# Side-chain swaps in an antibody against citrate lyase acyl carrier protein

The starting design is an antibody Fv modelled against a largely helical face of bacterial citrate lyase acyl carrier protein. All structures and binding effects here come from computation, not measurement.

Target: MSDILKTAQAGTLESADIMITVSAAELGSGIRIELVSPTMKQYGAQIRQTIGKVLTANGIADAVVHANDKGALDYTIEARTQTAIDRALGRGGN

Starting design: VH: EVQLVQSGAEVKKPGSSVKVSCKASGYTFRDYGISWVRQAPGQGLEWMGEISIAKGKAYYAQKFQGRVTITADESTSTAYMELSSLRSEDTAVYYCARTDLILSVLDYWGQGTLVTVSS VL: NFMLTQPHSVSESPGKTVTISCTRSSGDISRYFVQWYQQRPGSAPTTVIYRNSVRFSGVPDRFSGSIDSSSNSASLTISGLKTEDEADYYCQSFELSTNNYVFGGGTKLTVL

Computed backbone of the complex, before any changes:
Amino acid sequence: MSDILKTAQAGTLESADIMITVSAAELGSGIRIELVSPTMKQYGAQIRQTIGKVLTANGIADAVVHANDKGALDYTIEARTQTAIDRALGRGGN
Amino acid sequence: EVQLVQSGAEVKKPGSSVKVSCKASGYTFRDYGISWVRQAPGQGLEWMGEISIAKGKAYYAQKFQGRVTITADESTSTAYMELSSLRSEDTAVYYCARTDLILSVLDYWGQGTLVTVSS
Amino acid sequence: NFMLTQPHSVSESPGKTVTISCTRSSGDISRYFVQWYQQRPGSAPTTVIYRNSVRFSGVPDRFSGSIDSSSNSASLTISGLKTEDEADYYCQSFELSTNNYVFGGGTKLTVL
Repeated sequence: MSDILKTAQAGTLESADIMITVSAAELGSGIRIELVSPTMKQYGAQIRQTIGKVLTANGIADAVVHANDKGALDYTIEARTQTAIDRALGRGGN
Repeated sequence: EVQLVQSGAEVKKPGSSVKVSCKASGYTFRDYGISWVRQAPGQGLEWMGEISIAKGKAYYAQKFQGRVTITADESTSTAYMELSSLRSEDTAVYYCARTDLILSVLDYWGQGTLVTVSS
Repeated sequence: NFMLTQPHSVSESPGKTVTISCTRSSGDISRYFVQWYQQRPGSAPTTVIYRNSVRFSGVPDRFSGSIDSSSNSASLTISGLKTEDEADYYCQSFELSTNNYVFGGGTKLTVL
């Protein structure tokens, strides 16, 4: 069971970045990723897989993620997702 | 129905290479990864690496870095694992498995391919 | 980097309940997911449990998974044991920093 305490966010809307917002969801609802990206057709599956993998690796079974991608590379997506999770779990800074 | 069908058993000499294929069907190949897991006789499961089809990127367990190459061909829905510089301790059954890259679980498995390395 | 430690073997009689443990060497197990796989003799592994406690499609409800934070371990519990449950059982967890799928050493279940 995830311990999401609050909706939390990481990243920016600048070129080559991604804004990741993580919110609590109903128990048993699974991970839902709402993605907006200029490269949706080309990289949407990759972006979702990276976000989902980071959530799962942190023991989060149920969450809503809003992702607004501005052309972020995979390692940036990973880092922003981790930071948003840390904030949502109360582990790190704002 | 998800199916992963692997190529047949192989007998190899030390120092050579082997390439095992894994043909996937029954799902959208690009939405998942393919992992390779080996099992030496009487031993446990050992993850070797995976490929994300959508990313076109392979990841390897540290033990196999430099000796294993994992590839995929989207047009044939087939993944491949090539292991080089074979030694007798590489004798094992090699499994492919579909990786749910979000859940990080190996949900459907191929039948396995026995690779025997002997002089 | 972590290891998953399982007992080498367990045994129990038909109709009884067995529990197979899987202990994580570092990091709090409650913050990660554990999967369980069954491998019958001569066969490929099949998925039994994912996300600690969710049964994979087609798995009987006599199989259950749980986490115990105090012992830093996961458990696979099989009630109403049947002879067809005789198999090797592996736990697995994922390590993001190395993108590694870590398997436990496996447990041979004998149904006597």

H: and L: mark the binder's heavy and light chains, and unprefixed residues belong to the target. Numbering runs sequentially along each chain.

The heavy chain covers the target helix from Gln46 to Thr56, with salt bridges from H:Lys55 to nearby Asp74 and from H:Glu50 to Lys53. From the light chain, L:Phe94, L:Leu96 and L:Asn99 gather around Lys53, while L:Phe33 lies where the helix gives way to a loop.

## Round 1: L:tyrosine 101 to aspartate

This swap is a probable impairment to predicted binding. L:Tyr101, in CDR-L3, only grazes Lys53, yet the aspartate variant cannot be placed reliably on the target. The ring may support neighbouring loops, but its contacts do not explain the result.

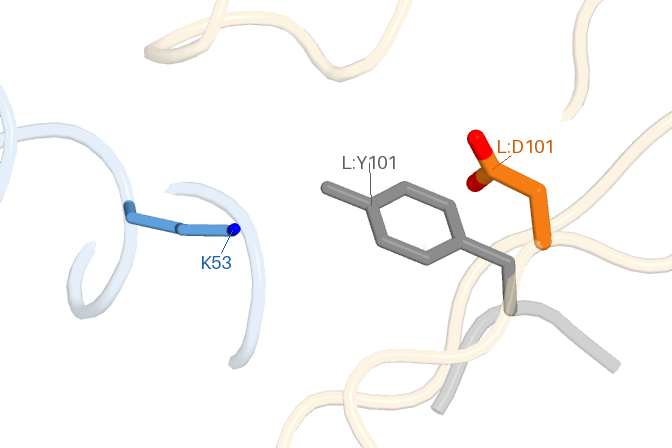
L:tyrosine 101 to aspartate beside Lys53, with the old side chain gray, the new one orange and the target blue. The close-ups each come from a single predicted structure, whose polar contacts are dashed; a bond that most other predictions lack is treated as absent in the text.

## Round 2: H:lysine 55 to leucine

Introducing leucine here lowers predicted affinity. H:Lys55, in CDR-H2, rests against Gln46, hydrogen-bonds to Thr50 and pairs with Asp74. Leucine can make neither polar interaction, which may be why no dependable binding arrangement emerges.

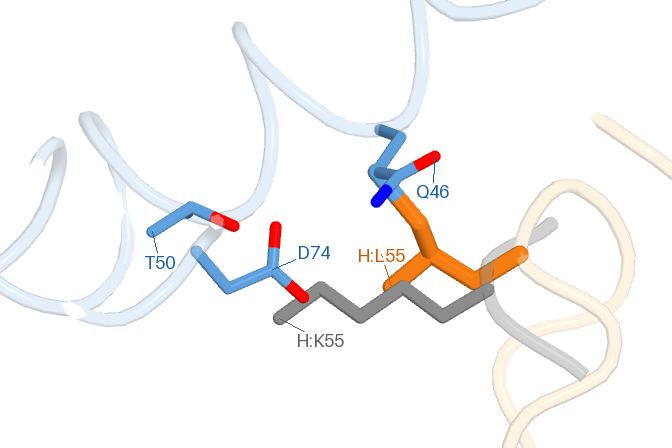
H:lysine 55 to leucine, with Gln46, Thr50 and Asp74.

## Round 3: H:lysine 55 to threonine

Computationally, the threonine variant binds less favorably than the current lead, still the starting design. Its placement is uncertain too. Threonine is polar but uncharged, and probably too short to reach lysine's partners.

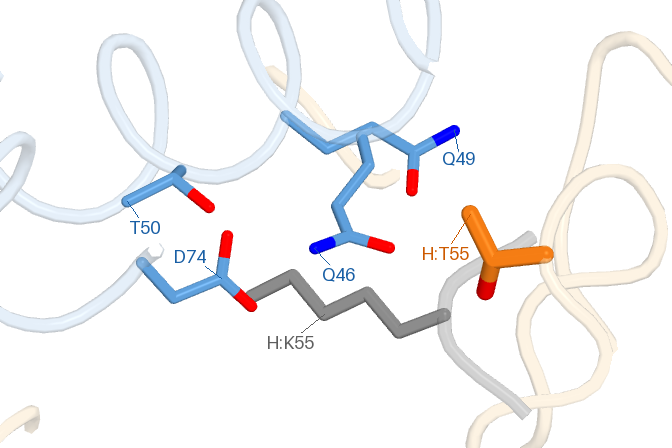
H:lysine 55 to threonine, with Gln46, Gln49, Thr50 and Asp74.

## Round 4: L:arginine 31 to tryptophan

The prediction for this swap is a probable impairment. L:Arg31, in CDR-L1, shares a backbone hydrogen bond with Gly59 and sits near Arg91. Tryptophan removes that meeting of positive charges, but yields no trustworthy complex, perhaps because its rigid ring fits poorly.

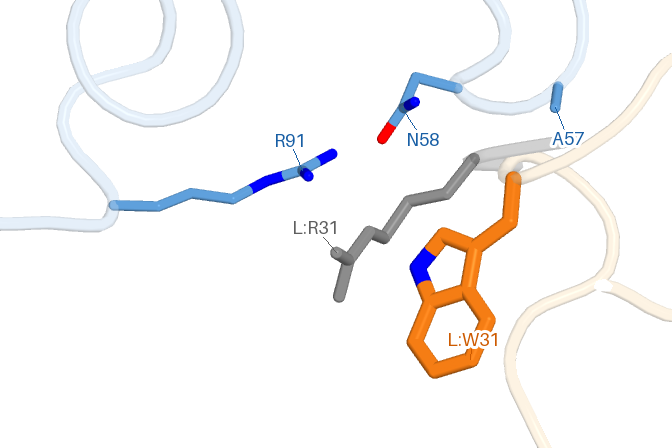
L:arginine 31 to tryptophan, overlaid on the earlier design's pose, with Ala57, Asn58 and Arg91.

## Round 5: L:arginine 31 to histidine

Putting histidine here also lowers expected affinity, and again the binding geometry is unresolved. A smaller ring is no remedy, suggesting that arginine's reach or flexibility outweighs any repulsion from Arg91.

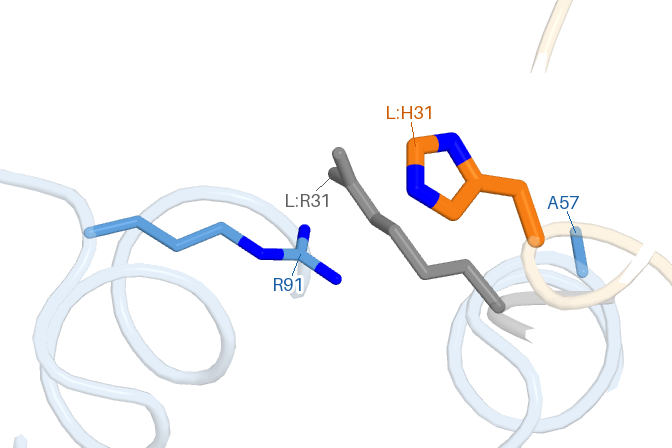
L:arginine 31 to histidine, overlaid on the earlier design's pose, with Ala57 and Arg91.

## Round 6: L:tyrosine 32 to lysine

In the model, this variant binds far more favorably than the current lead and replaces it. L:Tyr32 hardly reaches Ala57, whereas lysine hydrogen-bonds to its backbone. Exposed carbonyls at the end of a helix suit a positive donor, which may explain the gain.

Elsewhere, L:Arg31 settles against Arg91, while Lys53 loses its salt bridge to H:Glu50 and now lies near the like-charged H:Lys55.

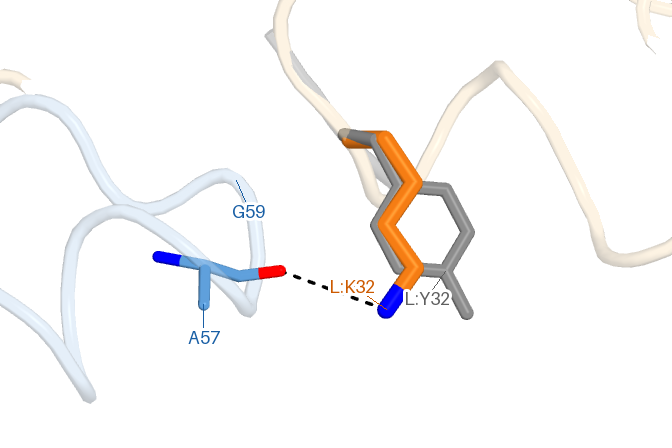
L:tyrosine 32 to lysine, with Ala57 and Gly59.

## Round 7: H:lysine 55 to glutamine

Glutamine here is a probable setback for modelled binding. It keeps the Gln46 contact and ends the charge crowding near Lys53, but loses the Thr50 bond and reduces the Asp74 salt bridge to a hydrogen bond. Meanwhile, L:Arg51 gains packing with Ala61 and L:Arg31 loses it with Arg91. Leucine, threonine and glutamine all remove the positive charge, which suggests that it matters.

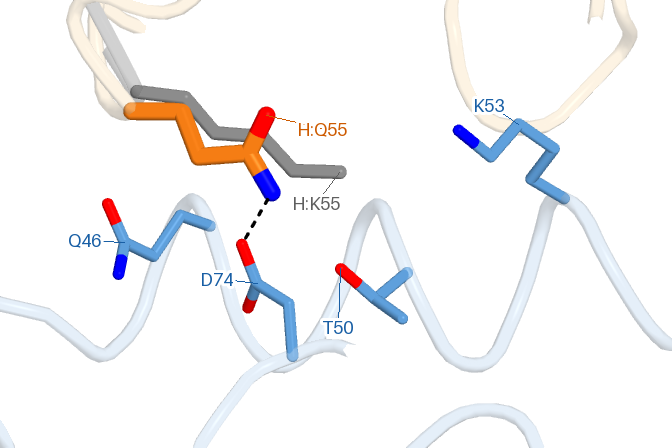
H:lysine 55 to glutamine, with Gln46, Thr50, Lys53 and Asp74.

## Round 8: L:phenylalanine 33 to isoleucine

Introducing isoleucine reduces computed affinity. The L:Phe33 ring spans Thr56, Gly59, Ile60 and Ala61, and isoleucine misses Ile60. Among other shifts, the H:Glu50 salt bridge returns and L:Leu96 slips off Lys53. Hydrophobicity alone seems insufficient without the ring's breadth.

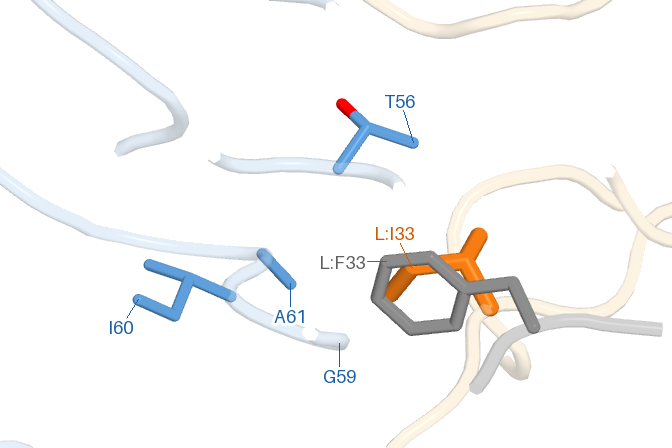
L:phenylalanine 33 to isoleucine, with Thr56, Gly59, Ile60 and Ala61.

## Round 9: L:phenylalanine 33 to asparagine

Computationally, the asparagine variant binds far less favorably than the current lead. It hydrogen-bonds to the Thr56 backbone and still meets Gly59, but gives up both Ile60 and Ala61. Contacts around Lys53 also rearrange. The new bond appears a poor trade for broad nonpolar coverage.

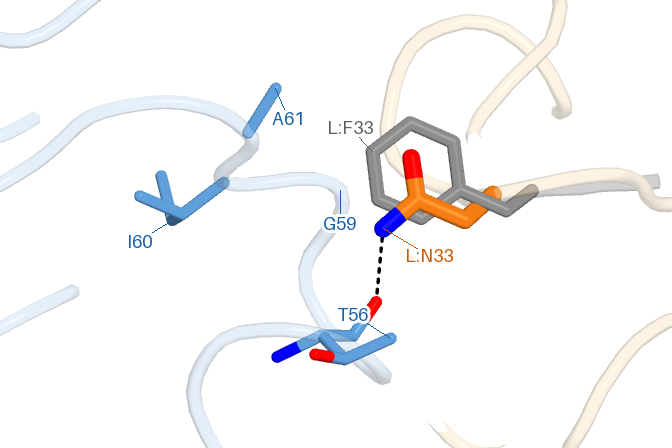
L:phenylalanine 33 to asparagine, with Thr56, Gly59, Ile60 and Ala61.

## Round 10: H:serine 52 to alanine

This swap is a probable improvement in predicted binding and joins L:Lys32 in the current lead. H:Ser52 hydrogen-bonds to Gln49 in the starting design, but by now only brushes it. Alanine makes no lasting target contact, and L:Arg31 loses its packing against Arg91. These contacts do not explain the gain, though shedding an underused hydroxyl might make the site easier to bury.

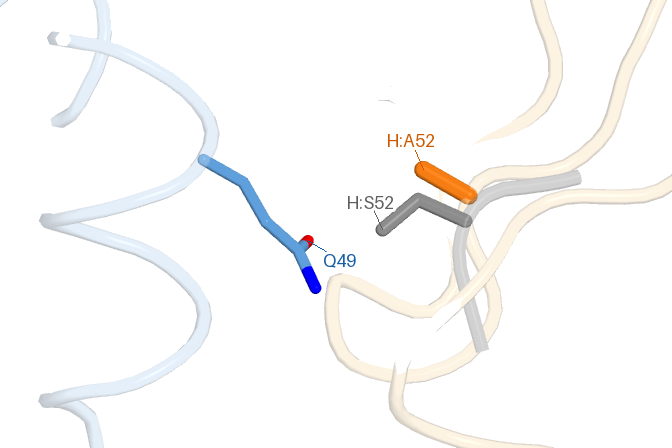
H:serine 52 to alanine, with Gln49.

## Round 11: H:serine 104 to tyrosine

Introducing tyrosine sharply lowers predicted affinity. H:Ser104, in CDR-H3, makes only glancing contact with Lys53 and Thr56. Tyrosine leans on Lys53 alone, and its long ring may be too bulky for the space.

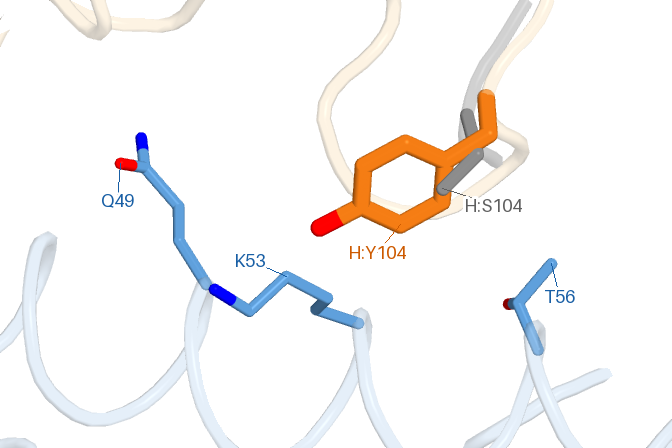
H:serine 104 to tyrosine, with Gln49, Lys53 and Thr56.

## Round 12: L:asparagine 99 to histidine

As modelled, the histidine variant binds less well than the current lead. L:Asn99 hydrogen-bonds to Lys53, whereas histidine merely rests against it. Lys53 picks up H:Glu50 and L:Tyr101 as polar partners but loses L:Leu96. Asparagine may hold it in a better overall arrangement.

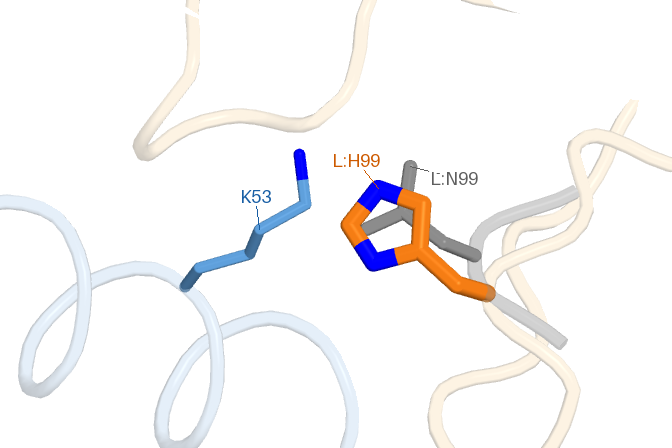
L:asparagine 99 to histidine, with Lys53.

## Round 13: L:serine 30 to tryptophan

The prediction for this swap is a probable wash, so serine stays. Both residues form the same backbone-to-backbone hydrogen bond with Met1. That bond needs no particular side chain, which plausibly explains the tolerance.

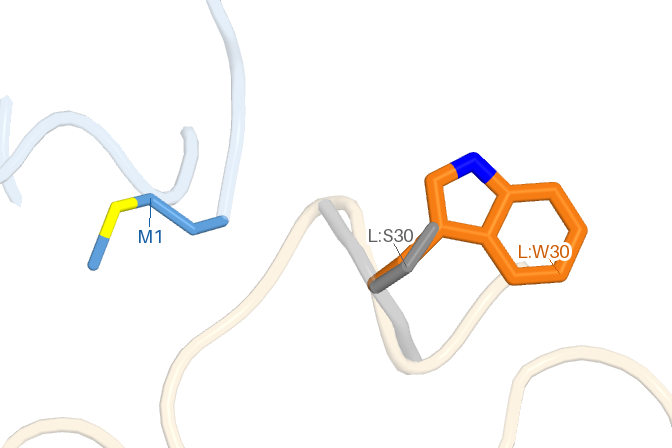
L:serine 30 to tryptophan, with Met1.

## Round 14: H:serine 104 to leucine

Placing leucine here raises expected affinity, and the swap enters the current lead. Where serine skims the helix, leucine nestles against Lys53, Thr56 and Ala57. Its compact, branched shape seems to fit these nonpolar surfaces, including lysine's carbon chain, in a way tyrosine cannot.

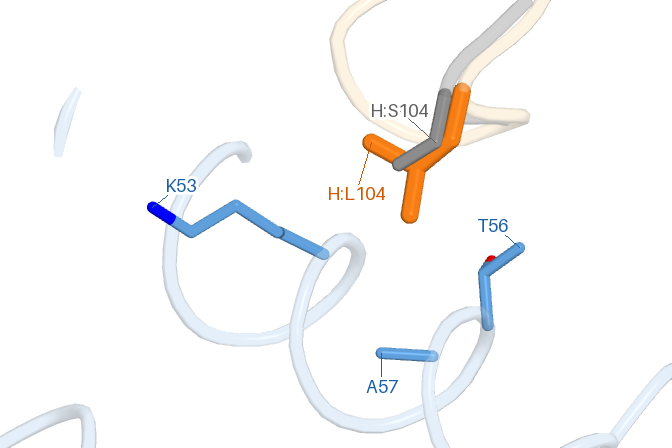
H:serine 104 to leucine, with Lys53, Thr56 and Ala57.

## Round 15: H:leucine 103 to asparagine

Computationally, this variant binds comparably to the current lead, which keeps leucine. Either side chain only grazes Thr56, so polarity here appears to matter little.

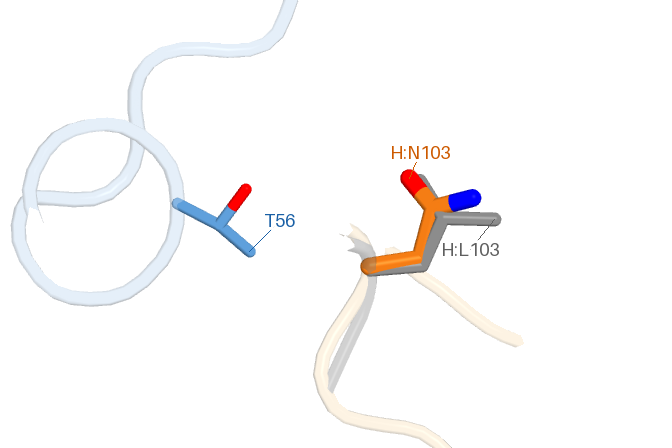
H:leucine 103 to asparagine, with Thr56.

## The resulting design

The best design carries L:tyrosine 32 to lysine, H:serine 52 to alanine and H:serine 104 to leucine. It ranks far above the start in predicted binding, with a confidently modelled interface.

Final design: VH: EVQLVQSGAEVKKPGSSVKVSCKASGYTFRDYGISWVRQAPGQGLEWMGEIAIAKGKAYYAQKFQGRVTITADESTSTAYMELSSLRSEDTAVYYCARTDLILLVLDYWGQGTLVTVSS VL: NFMLTQPHSVSESPGKTVTISCTRSSGDISRKFVQWYQQRPGSAPTTVIYRNSVRFSGVPDRFSGSIDSSSNSASLTISGLKTEDEADYYCQSFELSTNNYVFGGGTKLTVL

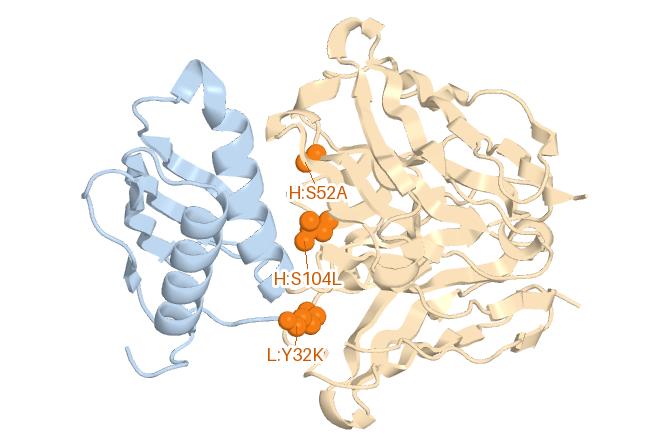
The final complex, with the target pale blue, the binder pale orange and side chains changed from the start as orange spheres.

## What this target wants

The predictions favor well-fitted nonpolar side chains along the target from Lys53 to Ala61: a broad ring at L:33 and leucine at H:104, alongside L:Phe94 and L:Leu96. H:Leu101 and H:Ile102 extend that coverage to Gln49 and Gly52.

Around this patch, they favor lysine at H:55 for Thr50 and Asp74, asparagine at L:99 for Lys53, arginine at L:31 and a small alanine at H:52. Lysine is strongly preferred to tyrosine at L:32, although its bond to Ala57 is not among the final model's contacts.

The predictions argue against neutralizing H:55, shrinking L:33, or placing rings at L:31, L:99 or H:104. They also discourage judging a swap by one charge pair, since designs that relieve a repulsion or regain a salt bridge can still rank lower.